Researcher: The target is a pyridoxamine 5'-phosphate oxidase putative domain-containing protein: MPQMIIPDELKKIFEKVDSVVFETAGKEGNQNAVQVFWKKVLNDKTVLLIGDFTKLNEKDLIEDRDVRISYWDPEEEKGYQIKGIGRYHTDGSIYEVGRRIMISKSKKPDSAPEGVIEVIVTGIYIMRPGPCYYRR

The starting antibody Fv is: VH: QVQLVQSGAEVKKPGASVKVSCKASGYNFADYYYNWVRQAPGQGLEWMGWIHPYSGLTNYAQKVQGRVTMTADTSTSTAYMDLRSLRSDDTAVYYCAREDVVTGINGMDVWGQGTTVTVSS VL: DIVMTQTPLSLSVTPGQPASISCKSSQSLLDKKGKTRLYWYLQKPGQPPQLLIYKASNRASGVPDRFSGSGSGTDFTLKISRVEAEDVGIYYCMQGLSLPHTFGQGTKVEIK

Modelled complex:
Amino acid sequence: MPQMIIPDELKKIFEKVDSVVFETAGKEGNQNAVQVFWKKVLNDKTVLLIGDFTKLNEKDLIEDRDVRISYWDPEEEKGYQIKGIGRYHTDGSIYEVGRRIMISKSKKPDSAPEGVIEVIVTGIYIMRPGPCYYRR
Amino acid sequence: QVQLVQSGAEVKKPGASVKVSCKASGYNFADYYYNWVRQAPGQGLEWMGWIHPYSGLTNYAQKVQGRVTMTADTSTSTAYMDLRSLRSDDTAVYYCAREDVVTGINGMDVWGQGTTVTVSS
Amino acid sequence: DIVMTQTPLSLSVTPGQPASISCKSSQSLLDKKGKTRLYWYLQKPGQPPQLLIYKASNRASGVPDRFSGSGSGTDFTLKISRVEAEDVGIYYCMQGLSLPHTFGQGTKVEIK
């Protein structure tokens, strides 16, 4: 799928929310998902997720490269889903970007993430509440 | 040949600005970090900040925060350091240095020749 | 800021003899992935600095095996097994764990 440019509004919301949910589309039924608190818009087409992804099946990170990121902005009452191609880094240039983001925001200078997921965005979906949502 | 070539020496008055260039050759410019390190006459090394051209991310030392801007032009493989509101204690040799985050060394393995900036009234 | 303290600040060595430089950090340089973010640079007279040792103990490309780095946590040592005339200059340790990155004061090595 071709890359797409992330609209400025969505970049702002992505940076504003406290956390996002990262999902892979694994072969074993229900997709593995993890809550991610350290994130960054890298550029117009790419976001980074920084954290511990060892709970996810490593094969799903390598073989199933299609990934999803979901988040909710309660102030605007909008849900967002980003689809993309995930690249998992445990060292190298992109990993170091993630580590430096973590140490710049953390009070612990020795912090180091287990890994960094580079997500090249291929789709953006906006979800609005319907009648069912008022029930929660 | 892997190298960094910096722009020539500058003489400035207090309150002026200086922009030092650092042109890379012999490798893929955008994949590395570029640190700026200065050395006042007879003094040690002082880290000023870095830029990562691929991401556009920067980080500046607090002592120069608000007065420095670091940029990169990937089309010309050139990093820049712009220091504004110059003071006499900004007199130093300014180095750019490539940080090898690609192979995981994370050290400054290639340095420019240095650019002497003199600030005097 | 992490403070880096070098000793001695000056060292005069007879050619062919060993030299040892100490670097101490105000806090551990070990990150949570087990990497020690400590670096050694040599600045020869009239030259920019050059990388000698990365991550405490690894020689950079082209660095002679007479140079070795050791230590962990907060205490680090650079050793030159046999000092040669070309080793003259100022040696700096640097921490790359936290921002800002910080250097030691430098150790000037001279030949007697």
């Amino acid at each position: 799928m071709p890359q797409m440019i992330i609209p400025d509004e969505l970049k702002k919301i992505f940076e504003k929310v406290d956390s996002v949910v990262f999902e892979t589309a694994g072969k074993e039924g229900n997709q593995n998902a993890v809550q991610v608190f350290w994130k960054k818009v890298l550029n117009d087409k790419t976001v980074l997720l920084i954290g511990d992804f060892t709970k996810l099946n490593e094969k799903d990170l390598i073989e199933d490269r299609d990934v999803r990121i979901s988040y909710w902005d309660p102030e605007e009452e909008k849900g967002y889903q980003i689809k993309g191609i995930g690249r998992y880094h445990t060292d190298g240039s992109i990993y170091e970007v993630g580590r430096r983001i973590m140490i710049s925001k953390s009070k612990k200078p020795d912090s180091a993430p287990e890994g960094v997921i580079e997500v090249i965005v291929t789709g953006i979906y906006i979800m609005r509440p319907g009648p069912c949502y008022y029930r929660r | 040949q892997v190298q960094l070539v910096q722009s020539g020496a500058e003489v400035k008055k207090p309150g002026a600005s200086v922009k030092v260039s650092c042109k890379a050759s012999g490798y893929n410019f955008a994949d590395y970090y570029y640190n700026w390190v200065r050395q006042a006459p007879g003094q040690g090394l002082e880290w000023m900040g870095w830029i990562h051209p691929y991401s556009g991310l920067t980080n500046y030392a607090q002592k120069v925060q608000g007065r420095v801007t670091m940029t990169a032009d990937t089309s010309t493989s050139t990093a820049y350091m712009d220091l504004r509101s110059l003071r006499s204690d900004d007199t130093a040799v300014y180095y750019c240095a490539r940080e090898d985050v690609v192979t995981g060394i994370n050290g400054m393995d290639v340095w420019g020749q240095g650019t002497t900036v003199t600030v005097s009234s | 800021d992490i403070v880096m303290t070098q000793t001695p600040l000056s060292l005069s060595v007879t050619p062919g003899q060993p030299a040892s430089i100490s670097c101490k950090s105000s806090q551990s340089l070990l990150d949570k992935k087990g990497k020690t973010r400590l670096y050694w640079y040599l600045q020869k007279p009239g030259q920019p600095p050059q990388l000698l040792i990365y991550k405490a103990s690894n020689r950079a490309s082209g660095v002679p095996d007479r140079f070795s780095g050791s230590g962990s946590g907060t205490d680090f040592t650079l050793k030159i097994s046999r000092v040669e005339a070309e080793d003259v200059g100022i040696y700096y340790c640097m921490q790359g764990l936290s921002l800002p990155h910080t250097f030691g004061q430098g150790t000037k090595v001279e030949i007697k």

Where do they meet?

Modeller: Mainly along the target helix from S93 to S104, with neighbouring strands and the loop around D110. Every structure here is computed, and every binding verdict is a prediction, not a measurement. Numbering is sequential along each chain. Antibody residues are marked heavy or light; the rest are the target's.

Researcher: With heavy E99Q and light K32V, does the antibody hold on as well as before?

Modeller: No, its predicted hold is far weaker. Heavy E99 originally forms a salt bridge with R100, which neutral glutamine cannot, while light K32 rests against D110. The variant has no reliable pose, so its contacts are unknown.

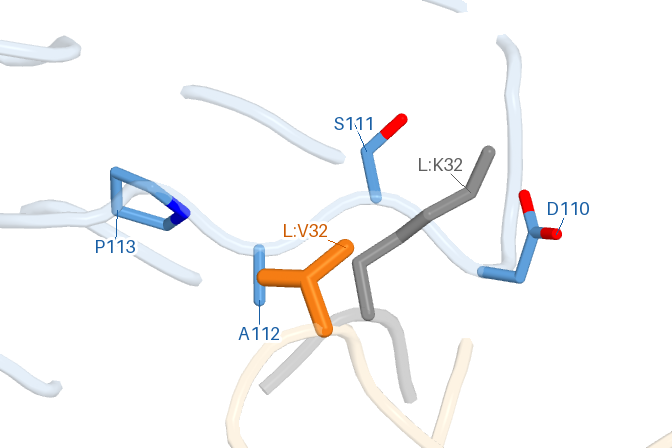
Light K32V beside target D110 to P113, with the old side chain gray, the new one orange and target residues blue. In every panel, a dashed line is a polar contact in that particular model; a bond that most other predictions lack is treated as absent in the text.

Researcher: Is heavy E99Q with light R37Q stronger or weaker than the running best?

Modeller: Far weaker in the prediction, again without a dependable pose. The substitutions remove the charges that pair with R100 and E96. Both failures share heavy E99Q, making it a suspect, though neither isolates it.

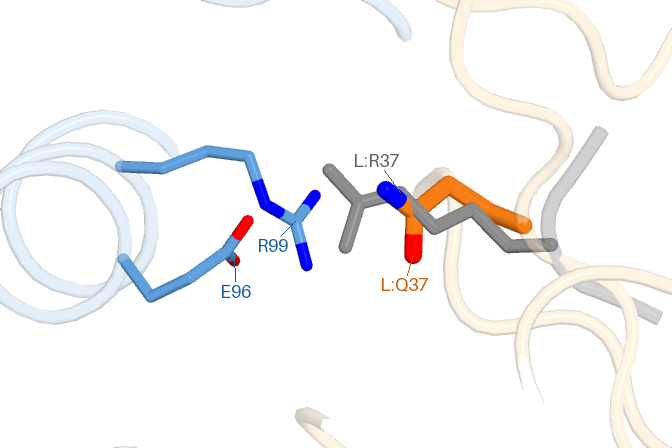
Light R37Q beside target E96 and R99.

Researcher: Does heavy Y33R with heavy V102I match, exceed or fall short of the running best?

Modeller: Its predicted binding falls far short. Heavy Y33 lies against E96, V97 and R100, whereas heavy V102 only grazes G92. Arginine might be repelled by R100, but no trustworthy pose confirms that.

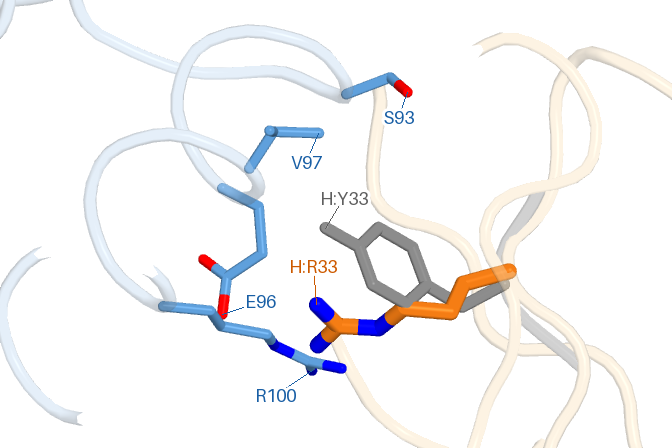
Heavy Y33R, laid onto the earlier pose, near target E96, V97 and R100.

Researcher: Does a variant with heavy Y33F, light R37Q and light L97I hold on as well?

Modeller: Yes, about as well, as modelled, so the start remains the running best. Phenylalanine keeps the ring's packing without the hydrogen bond to V97's backbone. The light chain loses its E96 salt bridge and a hydrogen bond to R99, perhaps offset by heavy N106 bonding to E96 and light L99 meeting I103. Tolerance of light R37Q here adds suspicion to heavy E99Q.

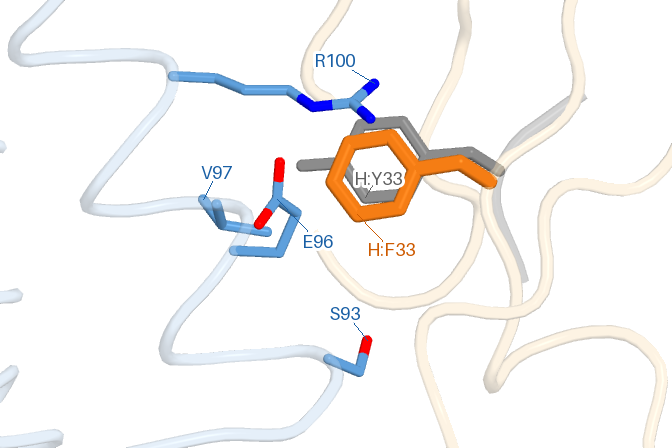
Heavy Y33F beside target E96, V97 and R100.

Researcher: Do heavy Y33E and light G96Y make a stronger or weaker binder?

Modeller: A weaker one, by prediction. Light Y96 gains a hydrogen bond to R100, but heavy E33 hardly reaches the helix, and heavy Y54 loses I94 and E118. The missing ring at heavy 33 plausibly contributes.

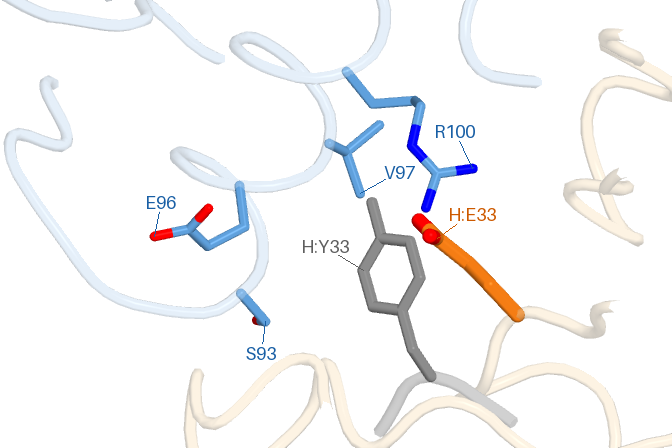
Heavy Y33E near target E96, V97 and R100.

Researcher: Do heavy Y33F, heavy L57E and light K33R together retain the running best's binding, exceed it or fall short?

Modeller: They are predicted to exceed it, and all three carry forward. Where heavy L57 only brushed the target, glutamate forms a salt bridge with K40. Light R33 keeps the bond to T90's backbone and adds one to Y95, as arginine's several donors allow. Heavy F33 preserves the packing. Either new polar contact could explain the gain.

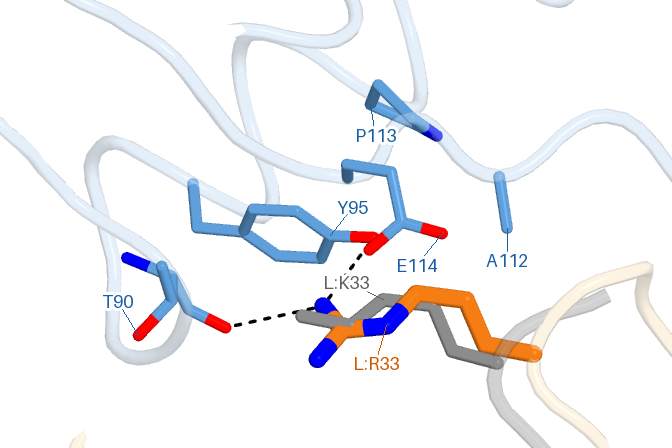
Light K33R beside target T90, Y95 and A112.

Researcher: Is the hold as good after heavy V101P and light R33K?

Modeller: No, the computed hold is weaker. Proline has no backbone NH, and the backbone hydrogen bond to S93 disappears. Lysine reaches E114 but gives up the bond to Y95. Either loss may matter.

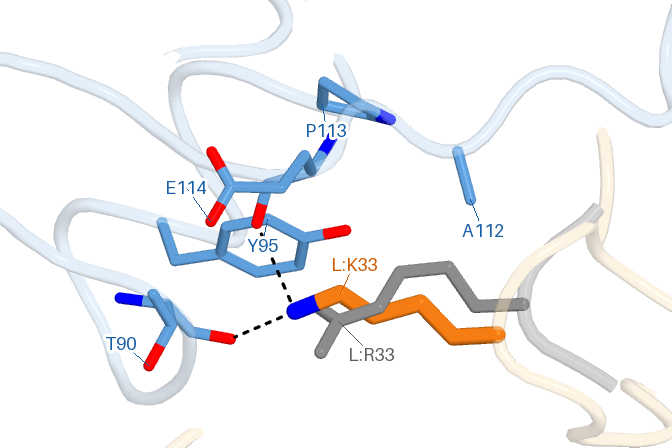
Light R33K beside target T90, Y95 and E114.

Researcher: Which describes heavy S55A with light S98A, stronger or weaker?

Modeller: Stronger, as predicted binding goes, and it becomes the running best. Heavy A55 touches V97 as well as L42, suggesting that a methyl suits this hydrophobic patch better than a hydroxyl. Light A98 still meets P109. Elsewhere, hydrogen bonds form to S93 and lapse at R99 and R100, so the cause is uncertain.

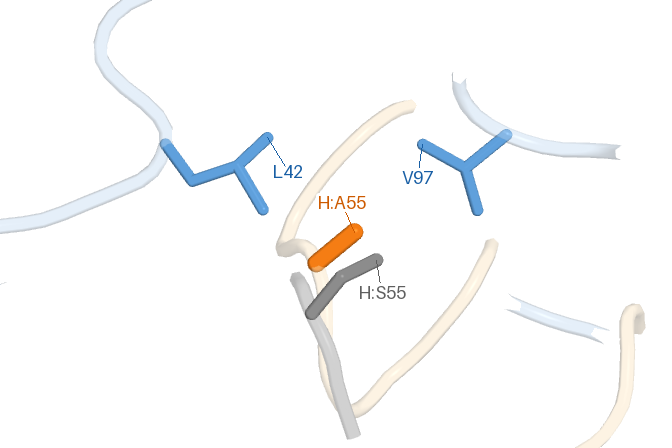
Heavy S55A beside target L42 and V97.

Researcher: Does heavy D31T with light P100S match, exceed or trail that design?

Modeller: It exceeds it in predicted binding, and both substitutions stay. Their own contacts don't explain why: heavy T31 keeps the same backbone bond to S93, and light 100 has no lasting contact before or after. Replacing proline may let the loop resettle, since light L97 regains its bond to R99 and light L99 now lies against R100 and I103.

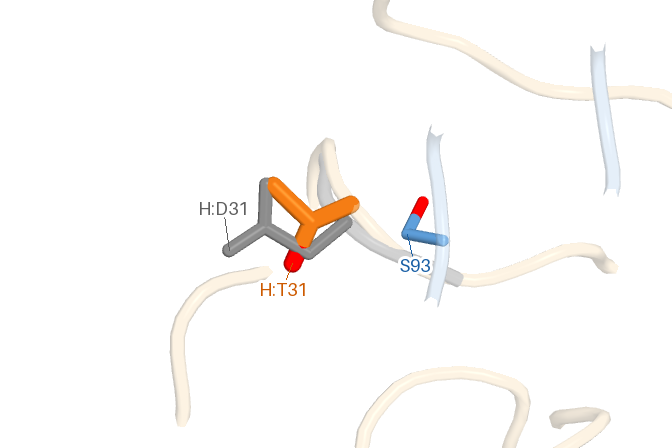
Heavy D31T beside target S93.

Researcher: With heavy T31I, heavy E57P and light R33Y, does it still hold as well?

Modeller: No, it is expected to hold less well. Heavy I31 keeps the S93 bond, but proline forfeits the K40 salt bridge. Light Y33 shifts toward P113 and E114, leaving T90 and Y95, and nearby contacts with D110 vanish. Those polar losses probably outweigh the new packing.

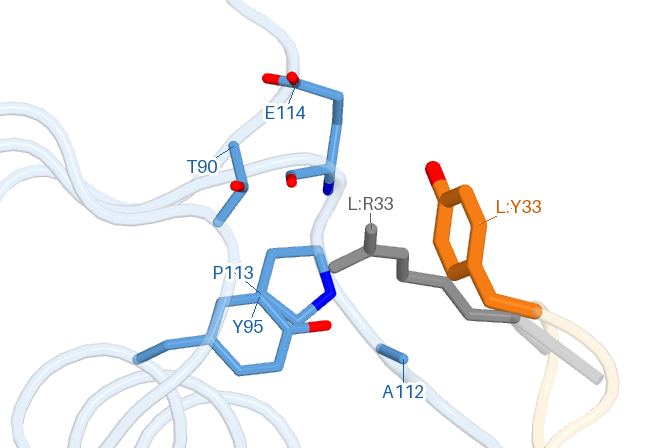
Light R33Y near target Y95, A112, P113 and E114.

Researcher: Is the variant with light D31E and light L99P stronger or weaker?

Modeller: Neither; modelled binding is about equal, and the running best stands. The longer acid still meets D110 and A112, while proline keeps R100 and I103, suggesting that the lost S104 contact is dispensable.

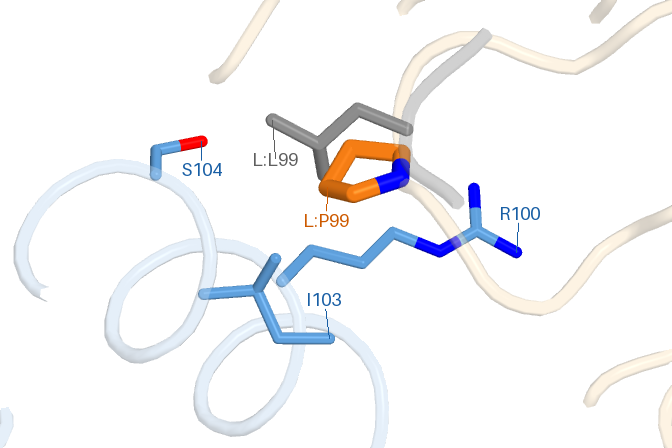
Light L99P near target R100, I103 and S104.

Researcher: Do heavy F33W, heavy N106D and light D31S retain, exceed or fall short of its binding?

Modeller: They fall far short in the prediction. Tryptophan touches the same helix residues, but heavy D106 puts a negative charge beside E96, and light S31 scarcely reaches D110 and A112. Hydrogen bonds to the S93 and T90 backbones also go. Repulsion, bulk and lost packing could all contribute.

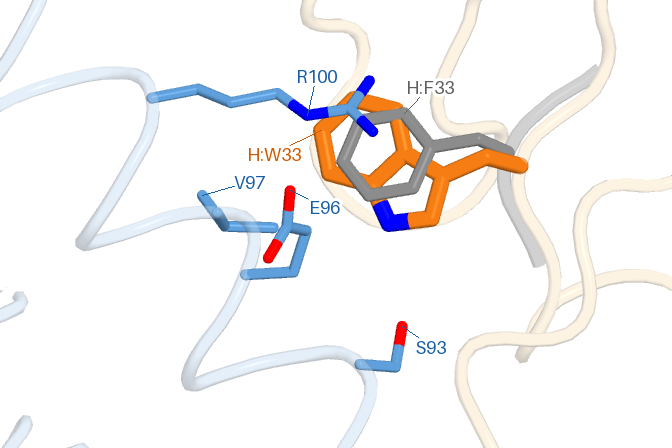
Heavy F33W beside target E96, V97 and R100.

Researcher: Does the hold stay as good with heavy A55Y, heavy V102A and light R37K?

Modeller: No, it is predicted to weaken. Heavy Y55 takes over I94 and E118 from heavy Y54, apparently displacing its neighbour. Light K37 loses the E96 salt bridge yet stays near positive R99. Heavy A102 remains peripheral, but heavy V101 loses its bond to S93.

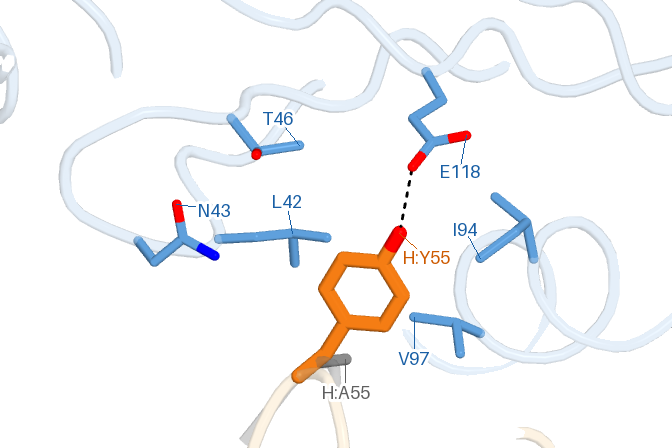
Heavy A55Y beside target L42, I94 and E118.

Researcher: And heavy A55S, light L99W and light H101Y: stronger or weaker?

Modeller: Weaker, as computed. Light Y101 gains a hydrogen bond to R100, but serine gives up V97, tryptophan gives up I103, and heavy V101 again loses its S93 bond. One new bond seems insufficient compensation.

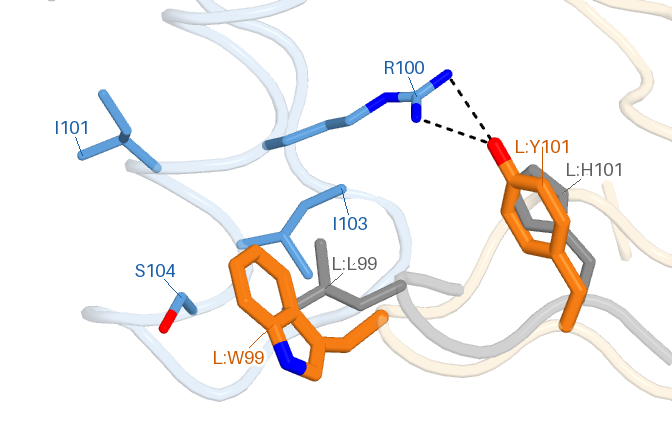
Light L99W and light H101Y near target R100, I103 and S104.

Researcher: Which design is best overall?

Modeller: The one carrying heavy D31T, Y33F, S55A and L57E with light K33R, S98A and P100S. It has a confidently modelled interface and is predicted to bind far better than the start: VH: QVQLVQSGAEVKKPGASVKVSCKASGYNFATYFYNWVRQAPGQGLEWMGWIHPYAGETNYAQKVQGRVTMTADTSTSTAYMDLRSLRSDDTAVYYCAREDVVTGINGMDVWGQGTTVTVSS VL: DIVMTQTPLSLSVTPGQPASISCKSSQSLLDKRGKTRLYWYLQKPGQPPQLLIYKASNRASGVPDRFSGSGSGTDFTLKISRVEAEDVGIYYCMQGLALSHTFGQGTKVEIK

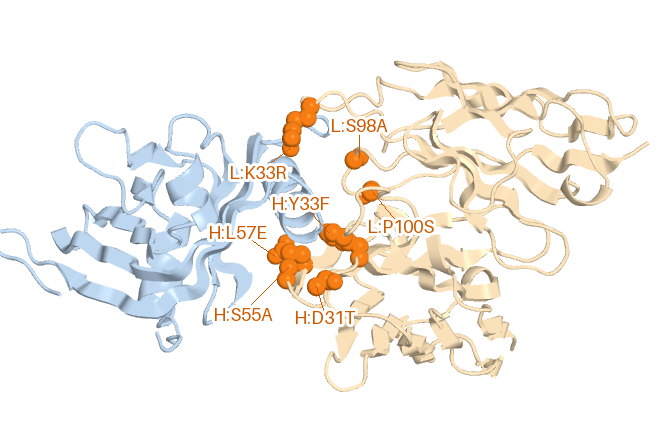
The final complex, with the target pale blue, the binder pale orange and side chains that differ from the start as orange spheres.

Researcher: What does this target want from a binder?

Modeller: The substitutions come in groups, so individual preferences are inferred. The predictions favor phenylalanine or tyrosine at heavy 33 against the helix, with heavy E99 pairing with R100 and heavy W50 lying against it. Around that core, they favor an acid at heavy 57 for K40, a small nonpolar side chain at heavy 55 for L42 and V97, arginine at light 33 for T90 and Y95, and a modest nonpolar side chain at light 99 for I103.

They disfavor variants that put a charge at heavy 33, neutralize heavy 99, add an acid at heavy 106, crowd heavy 55 or break heavy V101's backbone bond to S93.